Researcher: The target is a response regulator receiver protein from Methanofollis.

Target sequence: MGHNVLVVDDDRVTLEMMDLILHRIGYEPLIPQSIPEALEIARKRRPDLILLDVQMAPVDGWGFLDALLEGRAGADIPVMLFTARHLLPEEYARYGRRVVGVLEKPISPLELKEALDGYFSEGSG

Starting minibinder: MARARRDRLRGRLSAEEIAEILERLERLFERAPNPRHFKWVENFIQFLLYLIKEEGLDSSLFRALRDLREEAREKRRRQ

Modelled complex:
Amino acid sequence: MGHNVLVVDDDRVTLEMMDLILHRIGYEPLIPQSIPEALEIARKRRPDLILLDVQMAPVDGWGFLDALLEGRAGADIPVMLFTARHLLPEEYARYGRRVVGVLEKPISPLELKEALDGYFSEGSG
Amino acid sequence: MARARRDRLRGRLSAEEIAEILERLERLFERAPNPRHFKWVENFIQFLLYLIKEEGLDSSLFRALRDLREEAREKRRRQ
């Protein structure tokens, strides 16, 4: 049984690559067609993890995270950031306790596998 | 349960699965407008080539994937 991983990114190419990668490394990707759909999926499907890009437009990843936290149904889902830039100290101060990790783009499938396997084996068994 | 997750990651690929993945990659490559997209394609192909090599699959699919990887590298360098 593979864990469900919701991918939140506004870049269609990135979403399709993550679909291929996650499937191949043993996870069940949930790929929304839009940011509003991502919120719906989070609330209704209750994925085991959200991989969230910070650099999105017009609503960035922090805006998505804020919206998720306002909705009670999604507030407890683990969020791992998946982003092309380093976080600023104020971003860490504001959001660091809410996220379970940070992955930098680009990431190889093996690096992604190691990160997710490490997370789920420590947290779920 | 946890042990099964690690073992599943080395499941065998069929020639049909690789051909299907190659078609998806070709379509993504056509739509990828910037260098970071070409790097994603390159990285995934490298992963597939690693898996094919371990499993001893069809050399024609291996060559097709290698050719696409090199095309992605060349386009990334032109940017």

Modeller: All the structures and outcomes here are computed predictions, not measurements.

Researcher: The first mutant changes binder arginine 31, which forms a salt bridge with target Glu16, to methionine. How would its predicted affinity compare?

Modeller: It comes out higher, so this mutant becomes the parent. Met31 rests against target Arg12 and Val13, and binder Trp40 gains a hydrogen bond to the backbone of target Ile107. Nonpolar packing may be worth more here than the salt bridge.

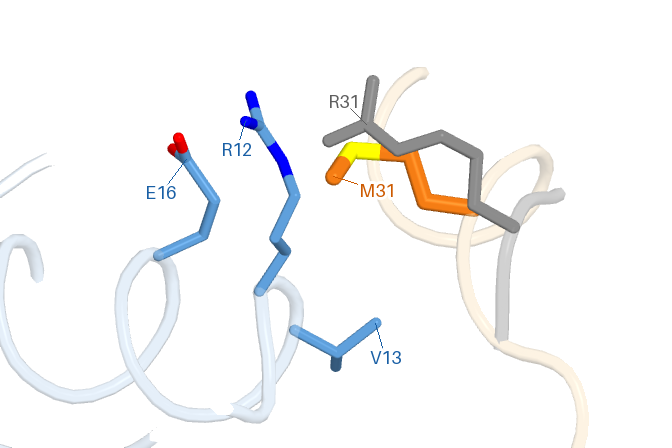
Arginine 31 to methionine, with the old side chain gray, the new one orange, and target Arg12, Val13 and Glu16 blue. Each close-up shows one of several predicted models, with close polar atoms joined by dashes; some don't hold up in repeat predictions, and the text doesn't count them.

Researcher: Binder Leu25 touches target Leu20, and binder Phe47 touches target Pro109 and Leu110. Could leucine 25 to tyrosine with phenylalanine 47 to tryptophan boost predicted binding?

Modeller: No, predicted binding falls sharply, and no reliable pose emerges. The larger rings may not fit these hydrophobic patches, though either replacement could be responsible.

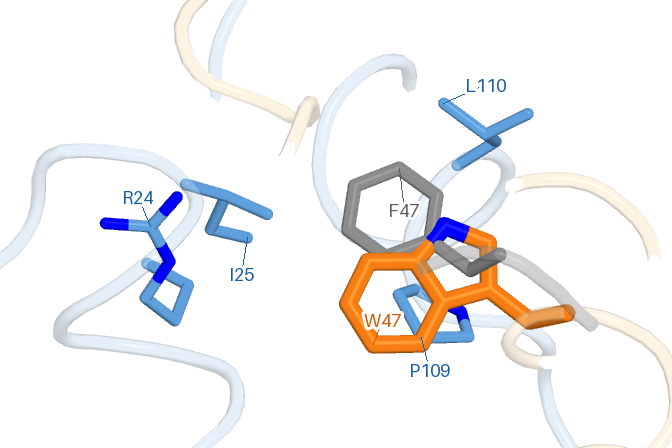
Phenylalanine 47 to tryptophan, with target Arg24, Ile25, Pro109 and Leu110.

Researcher: Target Arg24 touches binder Leu13 and forms a salt bridge with binder Glu17. Should leucine 13 to phenylalanine with glutamate 17 to glutamine count as a predicted gain?

Modeller: No, it is predicted to lose binding. Phe13 still meets that arginine, but neutral Gln17 makes no lasting contact. The lost charge pair may contribute, as may contacts lost by binder Leu28 and Trp40.

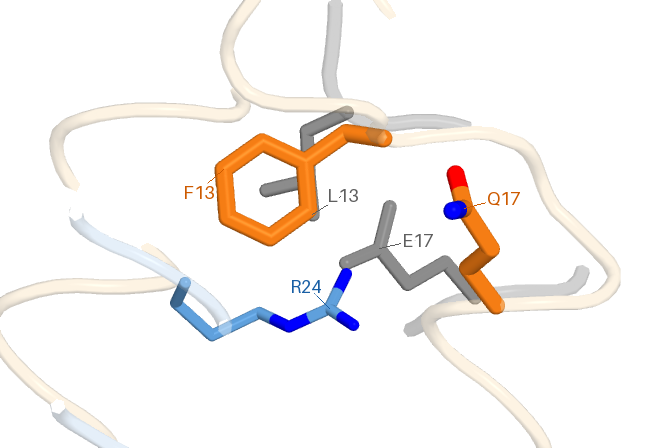
Leucine 13 to phenylalanine and glutamate 17 to glutamine, with target Arg24.

Researcher: The binder's own Arg24 forms salt bridges with target Glu16 and Asp19 and lies against Leu20. Does arginine 24 to alanine give a stronger or weaker predicted binder?

Modeller: A weaker one in the prediction, with an uncertain pose. Alanine presumably lacks both the reach and the charge for that acidic pair.

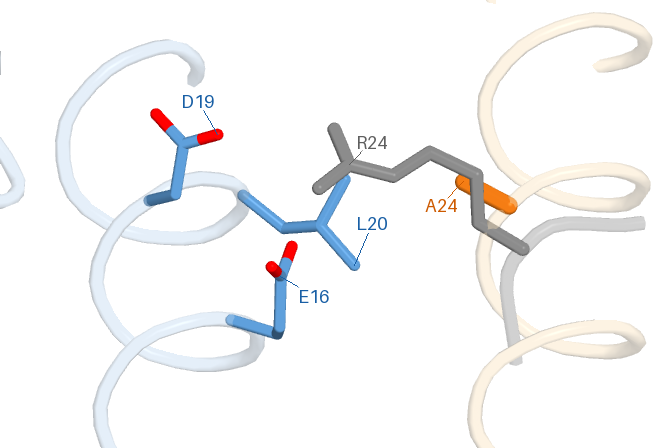
Arginine 24 to alanine, with target Glu16, Asp19 and Leu20.

Researcher: Binder Leu28 touches target Val13, Glu16 and Met17, while binder Phe38 has no steady partner. Is predicted binding worse after leucine 28 to valine and phenylalanine 38 to tyrosine?

Modeller: No, it is predicted to improve, and both replacements join the parent. Val28 keeps target Glu16 and Met17, while Tyr38 stays unengaged. Binder Leu25 now reaches target Met17 and binder Leu48 reaches target Arg24, although binder Glu17 loses its salt bridge. The smaller valine may let the helices settle closer, but its effect is not isolated.

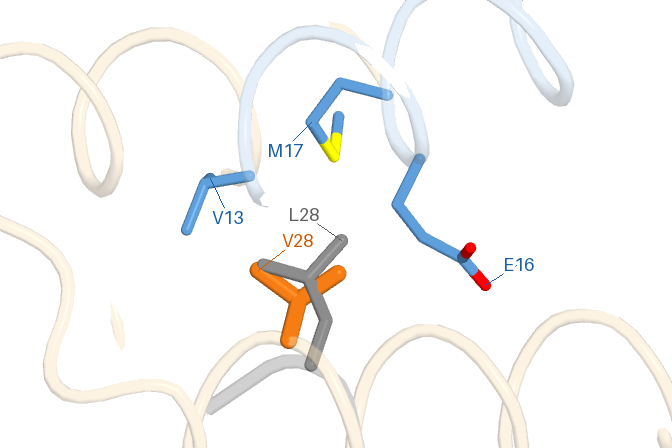
Leucine 28 to valine, with target Val13, Glu16 and Met17.

Researcher: Imagine alanine 4 to lysine and arginine 10 to glutamine, at binder positions without consistent target contact. How would predicted affinity compare?

Modeller: It is computed to be roughly unchanged, and the parent stays. Neither new side chain engages the target, which probably explains the tolerance.

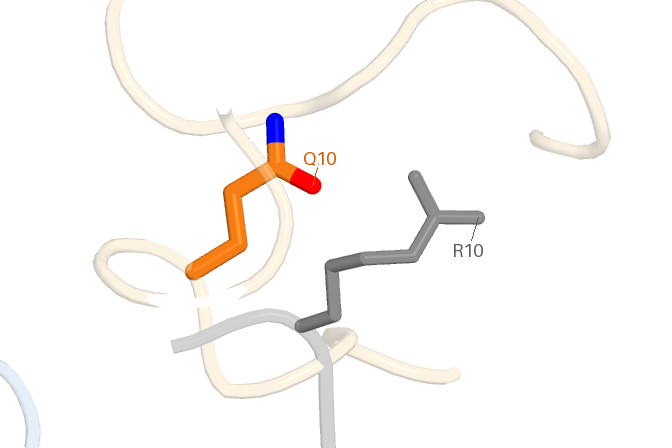
Arginine 10 to glutamine, with the old binder overlaid on the new pose and no target residue near enough to draw.

Researcher: In this parent, Phe47 lies against target Ile25, Pro109 and Leu110. Could phenylalanine 47 to isoleucine boost modelled binding?

Modeller: No, modelled binding drops. Ile47 retains only Pro109, and binder Leu48 leaves target Arg24. A short, branched side chain seems unable to span the patch that the ring covers.

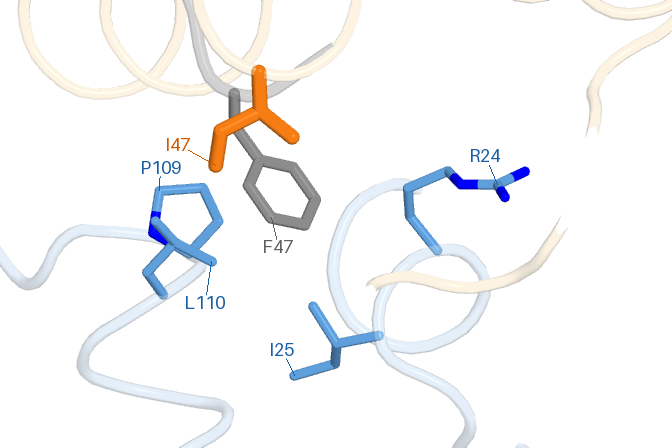
Phenylalanine 47 to isoleucine, with target Arg24, Ile25, Pro109 and Leu110.

Researcher: Binder Glu17 now only grazes target Arg24, while binder Arg24 still holds target Glu16, Asp19 and Leu20. Is glutamate 17 to aspartate with arginine 24 to proline a predicted gain?

Modeller: No, it is a large predicted loss, with no dependable pose. Proline removes the positive charge and probably disrupts the binder's second helix. The aspartate's share is unknown.

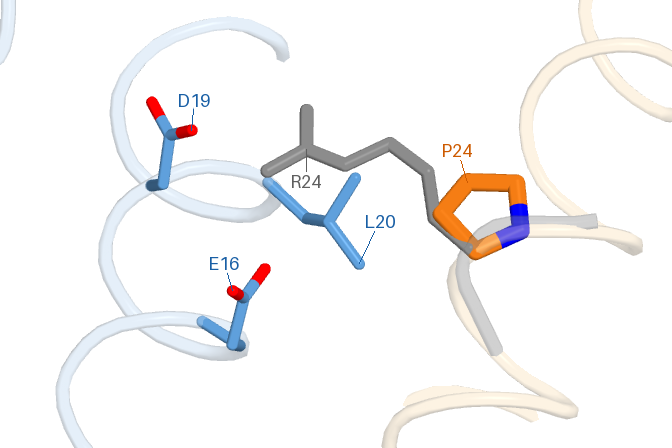
Arginine 24 to proline, with target Glu16, Asp19 and Leu20.

Researcher: Take arginine 24 to lysine, facing those same acids, with leucine 13 to aspartate, in the binder loop touching target Arg24. Is the predicted binder stronger or weaker?

Modeller: Much weaker by prediction, and it cannot be placed confidently. Lysine keeps the charge but may not bridge both acids, while aspartate removes a nonpolar side chain. Either could account for the loss.

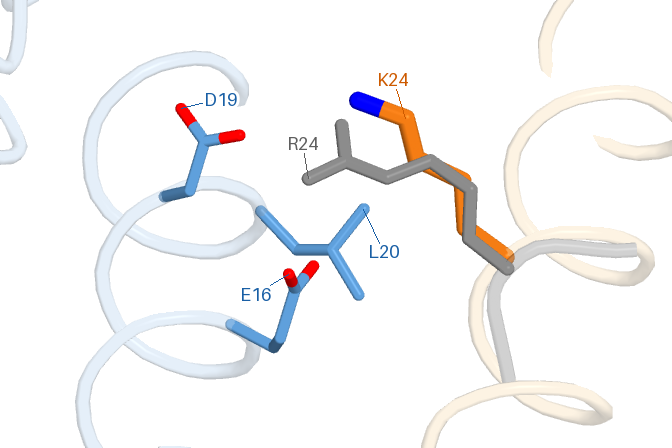
Arginine 24 to lysine, with target Glu16, Asp19 and Leu20.

Researcher: In the binder's third helix, Arg36 touches target Pro106 and Val41 touches target Met17. Is predicted binding worse after arginine 36 to alanine and valine 41 to leucine?

Modeller: No, it is expected to bind about the same, so the parent stands. Ala36 loses contact and Leu41 keeps Met17. Binder Ile21 gains target Leu20 as binder Leu25 loses target Met17, so small changes may cancel.

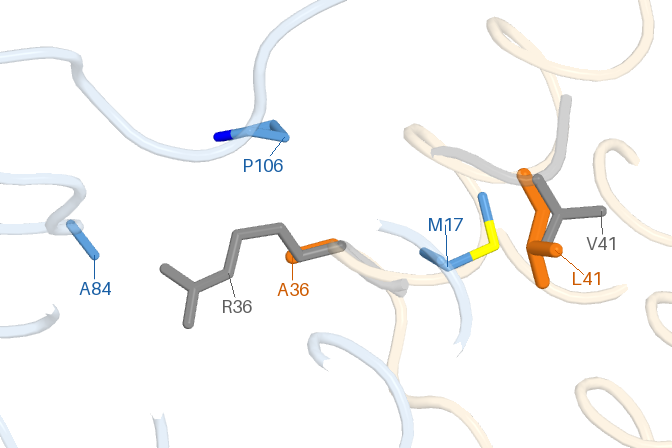
Valine 41 to leucine and arginine 36 to alanine, with target Met17, Ala84 and Pro106.

Researcher: Imagine isoleucine 21 to leucine, where the binder skims target Leu20, with arginine 24 to histidine, where it bridges target Glu16 and Asp19. How would predicted affinity compare?

Modeller: It is computed to be far lower, with no trustworthy pose. Histidine is shorter and mostly neutral, so it probably cannot keep those salt bridges, though Leu21 may also contribute.

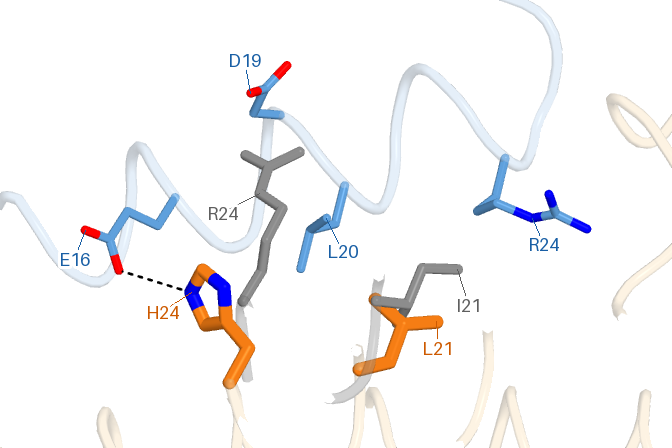
Arginine 24 to histidine and isoleucine 21 to leucine, with target Glu16, Asp19, Leu20 and Arg24.

Researcher: Binder Arg8 has no stable target contact, and Pro33, in a binder loop, just brushes target Val13. Could arginine 8 to asparagine with proline 33 to glycine boost predicted binding?

Modeller: Yes, predicted binding improves, making this the parent. Neither new residue holds the target. Instead, binder His37 settles against target Asp11, and Trp40 trades its hydrogen bond to target Ile107 for one to Thr14. Binder Met31 and Val41 lose target Val13 and Met17, respectively. A more flexible loop might let the third helix shift, but neither replacement can take sole credit.

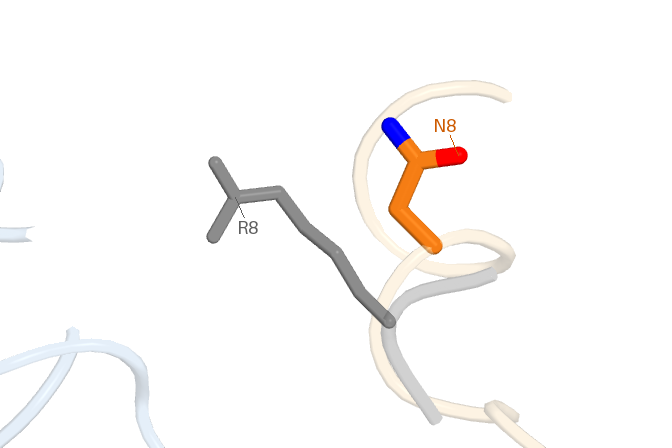
Arginine 8 to asparagine, with the old binder overlaid on the new pose and no target residue near enough to draw.

Researcher: Ala32, in that loop, lightly touches target Val13, and binder Phe47 covers target Pro109 and Leu110. Should alanine 32 to leucine with phenylalanine 47 to methionine count as a predicted gain?

Modeller: No, the predicted loss is large. Leu32 presses on target Val13, and Met47 meets target Arg24 and Pro109. However, binder His37 loses its packing with target Asp11, Lys39 leaves target Pro106, and Trp40's hydrogen bond returns to target Ile107. Loop bulk may displace the third helix, and losing the ring could add to the cost.

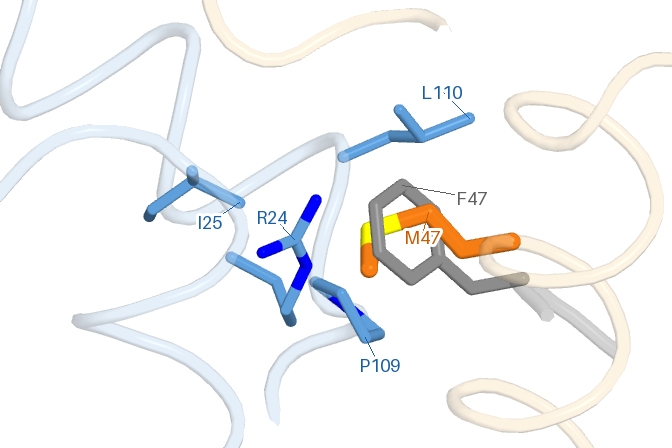
Phenylalanine 47 to methionine, with target Arg24, Ile25, Pro109 and Leu110.

Researcher: Binder Asn43 sits at the fringe of target Ile107, Ser108 and Pro109. Does asparagine 43 to histidine give a stronger or weaker predicted binder?

Modeller: A weaker one, as modelled. His43 only skims Ser108 and Pro109, while binder Trp40 loses its hydrogen bond to target Thr14 and its packing with Ile107. The ring may nudge the nearby tryptophan out of place.

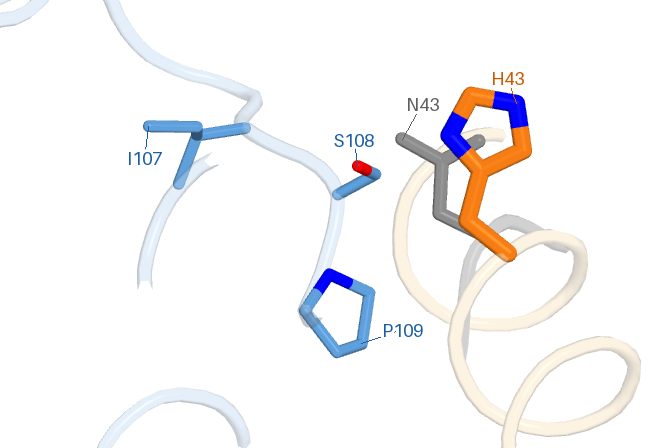
Asparagine 43 to histidine, with target Ile107, Ser108 and Pro109.

Researcher: Is predicted binding worse after alanine 32 to methionine alone, where the binder grazes target Val13?

Modeller: Yes, it is predicted to be much worse. Met32 rests on Val13, but binder His37, Lys39 and Trp40 lose the same contacts as in the Leu32 mutant. This single replacement suggests that bulk here gains local packing at the third helix's expense.

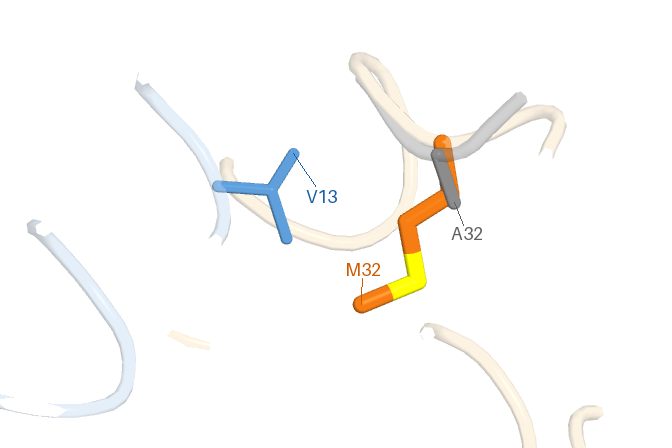
Alanine 32 to methionine, with target Val13.

Researcher: Imagine alanine 32 to methionine, beside target Val13, together with arginine 10 to glutamine, at a binder position without steady contact. How would predicted affinity compare with the parent's?

Modeller: It is computed to be far lower. Met32 reaches target Val13 and Met17, and Gln10 brushes target Arg24. Binder Leu9, His37 and Lys39 lose their packing with target Lys113, Asp11 and Pro106, respectively. Methionine is the likely cause, given its effect alone.

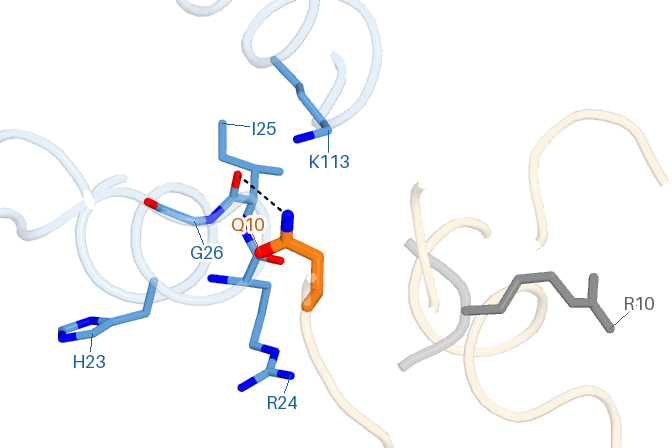
Arginine 10 to glutamine, with the old binder overlaid on the new pose and target His23, Arg24, Ile25, Gly26 and Lys113.

Researcher: Which design comes out best overall?

Modeller: The current parent, which carries arginine 8 to asparagine, leucine 28 to valine, arginine 31 to methionine, proline 33 to glycine and phenylalanine 38 to tyrosine. It is predicted to bind far better than the starting design, with a confidently modelled interface.

Final sequence: MARARRDNLRGRLSAEEIAEILERLERVFEMAGNPRHYKWVENFIQFLLYLIKEEGLDSSLFRALRDLREEAREKRRRQ

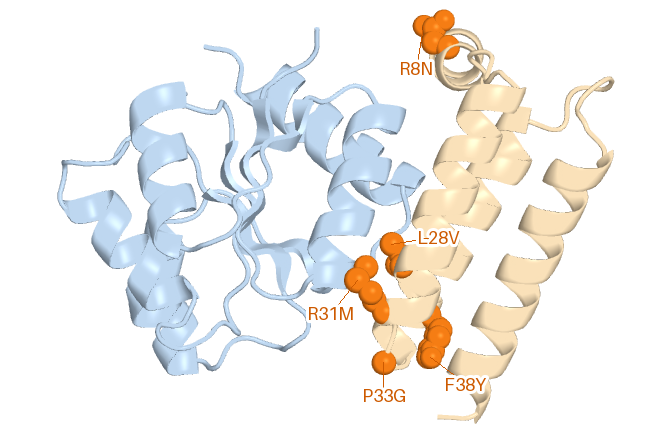
The whole final complex, with the target pale blue, the binder pale orange and side chains that differ from the start as orange spheres.

Researcher: What does this target want from a binder?

Modeller: The predictions favor a hydrophobic center with polar edges. Binder Trp40 nestles among target Met17, Met18, Ile21, Phe82, Pro106 and Ile107 and hydrogen-bonds to Thr14. Binder Leu25, Val28 and Phe44 together cover target Met17 and Leu20, and phenylalanine at binder position 47 suits target Pro109 and Leu110 best among the residues tried.

At the edges, they favor arginine at binder position 24 for target Glu16 and Asp19, and histidine at 37 for target Asp11. Binder Arg6 also pairs with target Glu114, and binder Leu13 lies against target Arg24. Small loop residues appear preferable, especially alanine at 32, while binder positions 4, 10, 36 and 41 tolerate the paired replacements that leave predicted binding level. The predictions argue against replacing binder Arg24 or Phe47, or adding bulk at 32 or 43 that could unsettle the contacts around Trp40.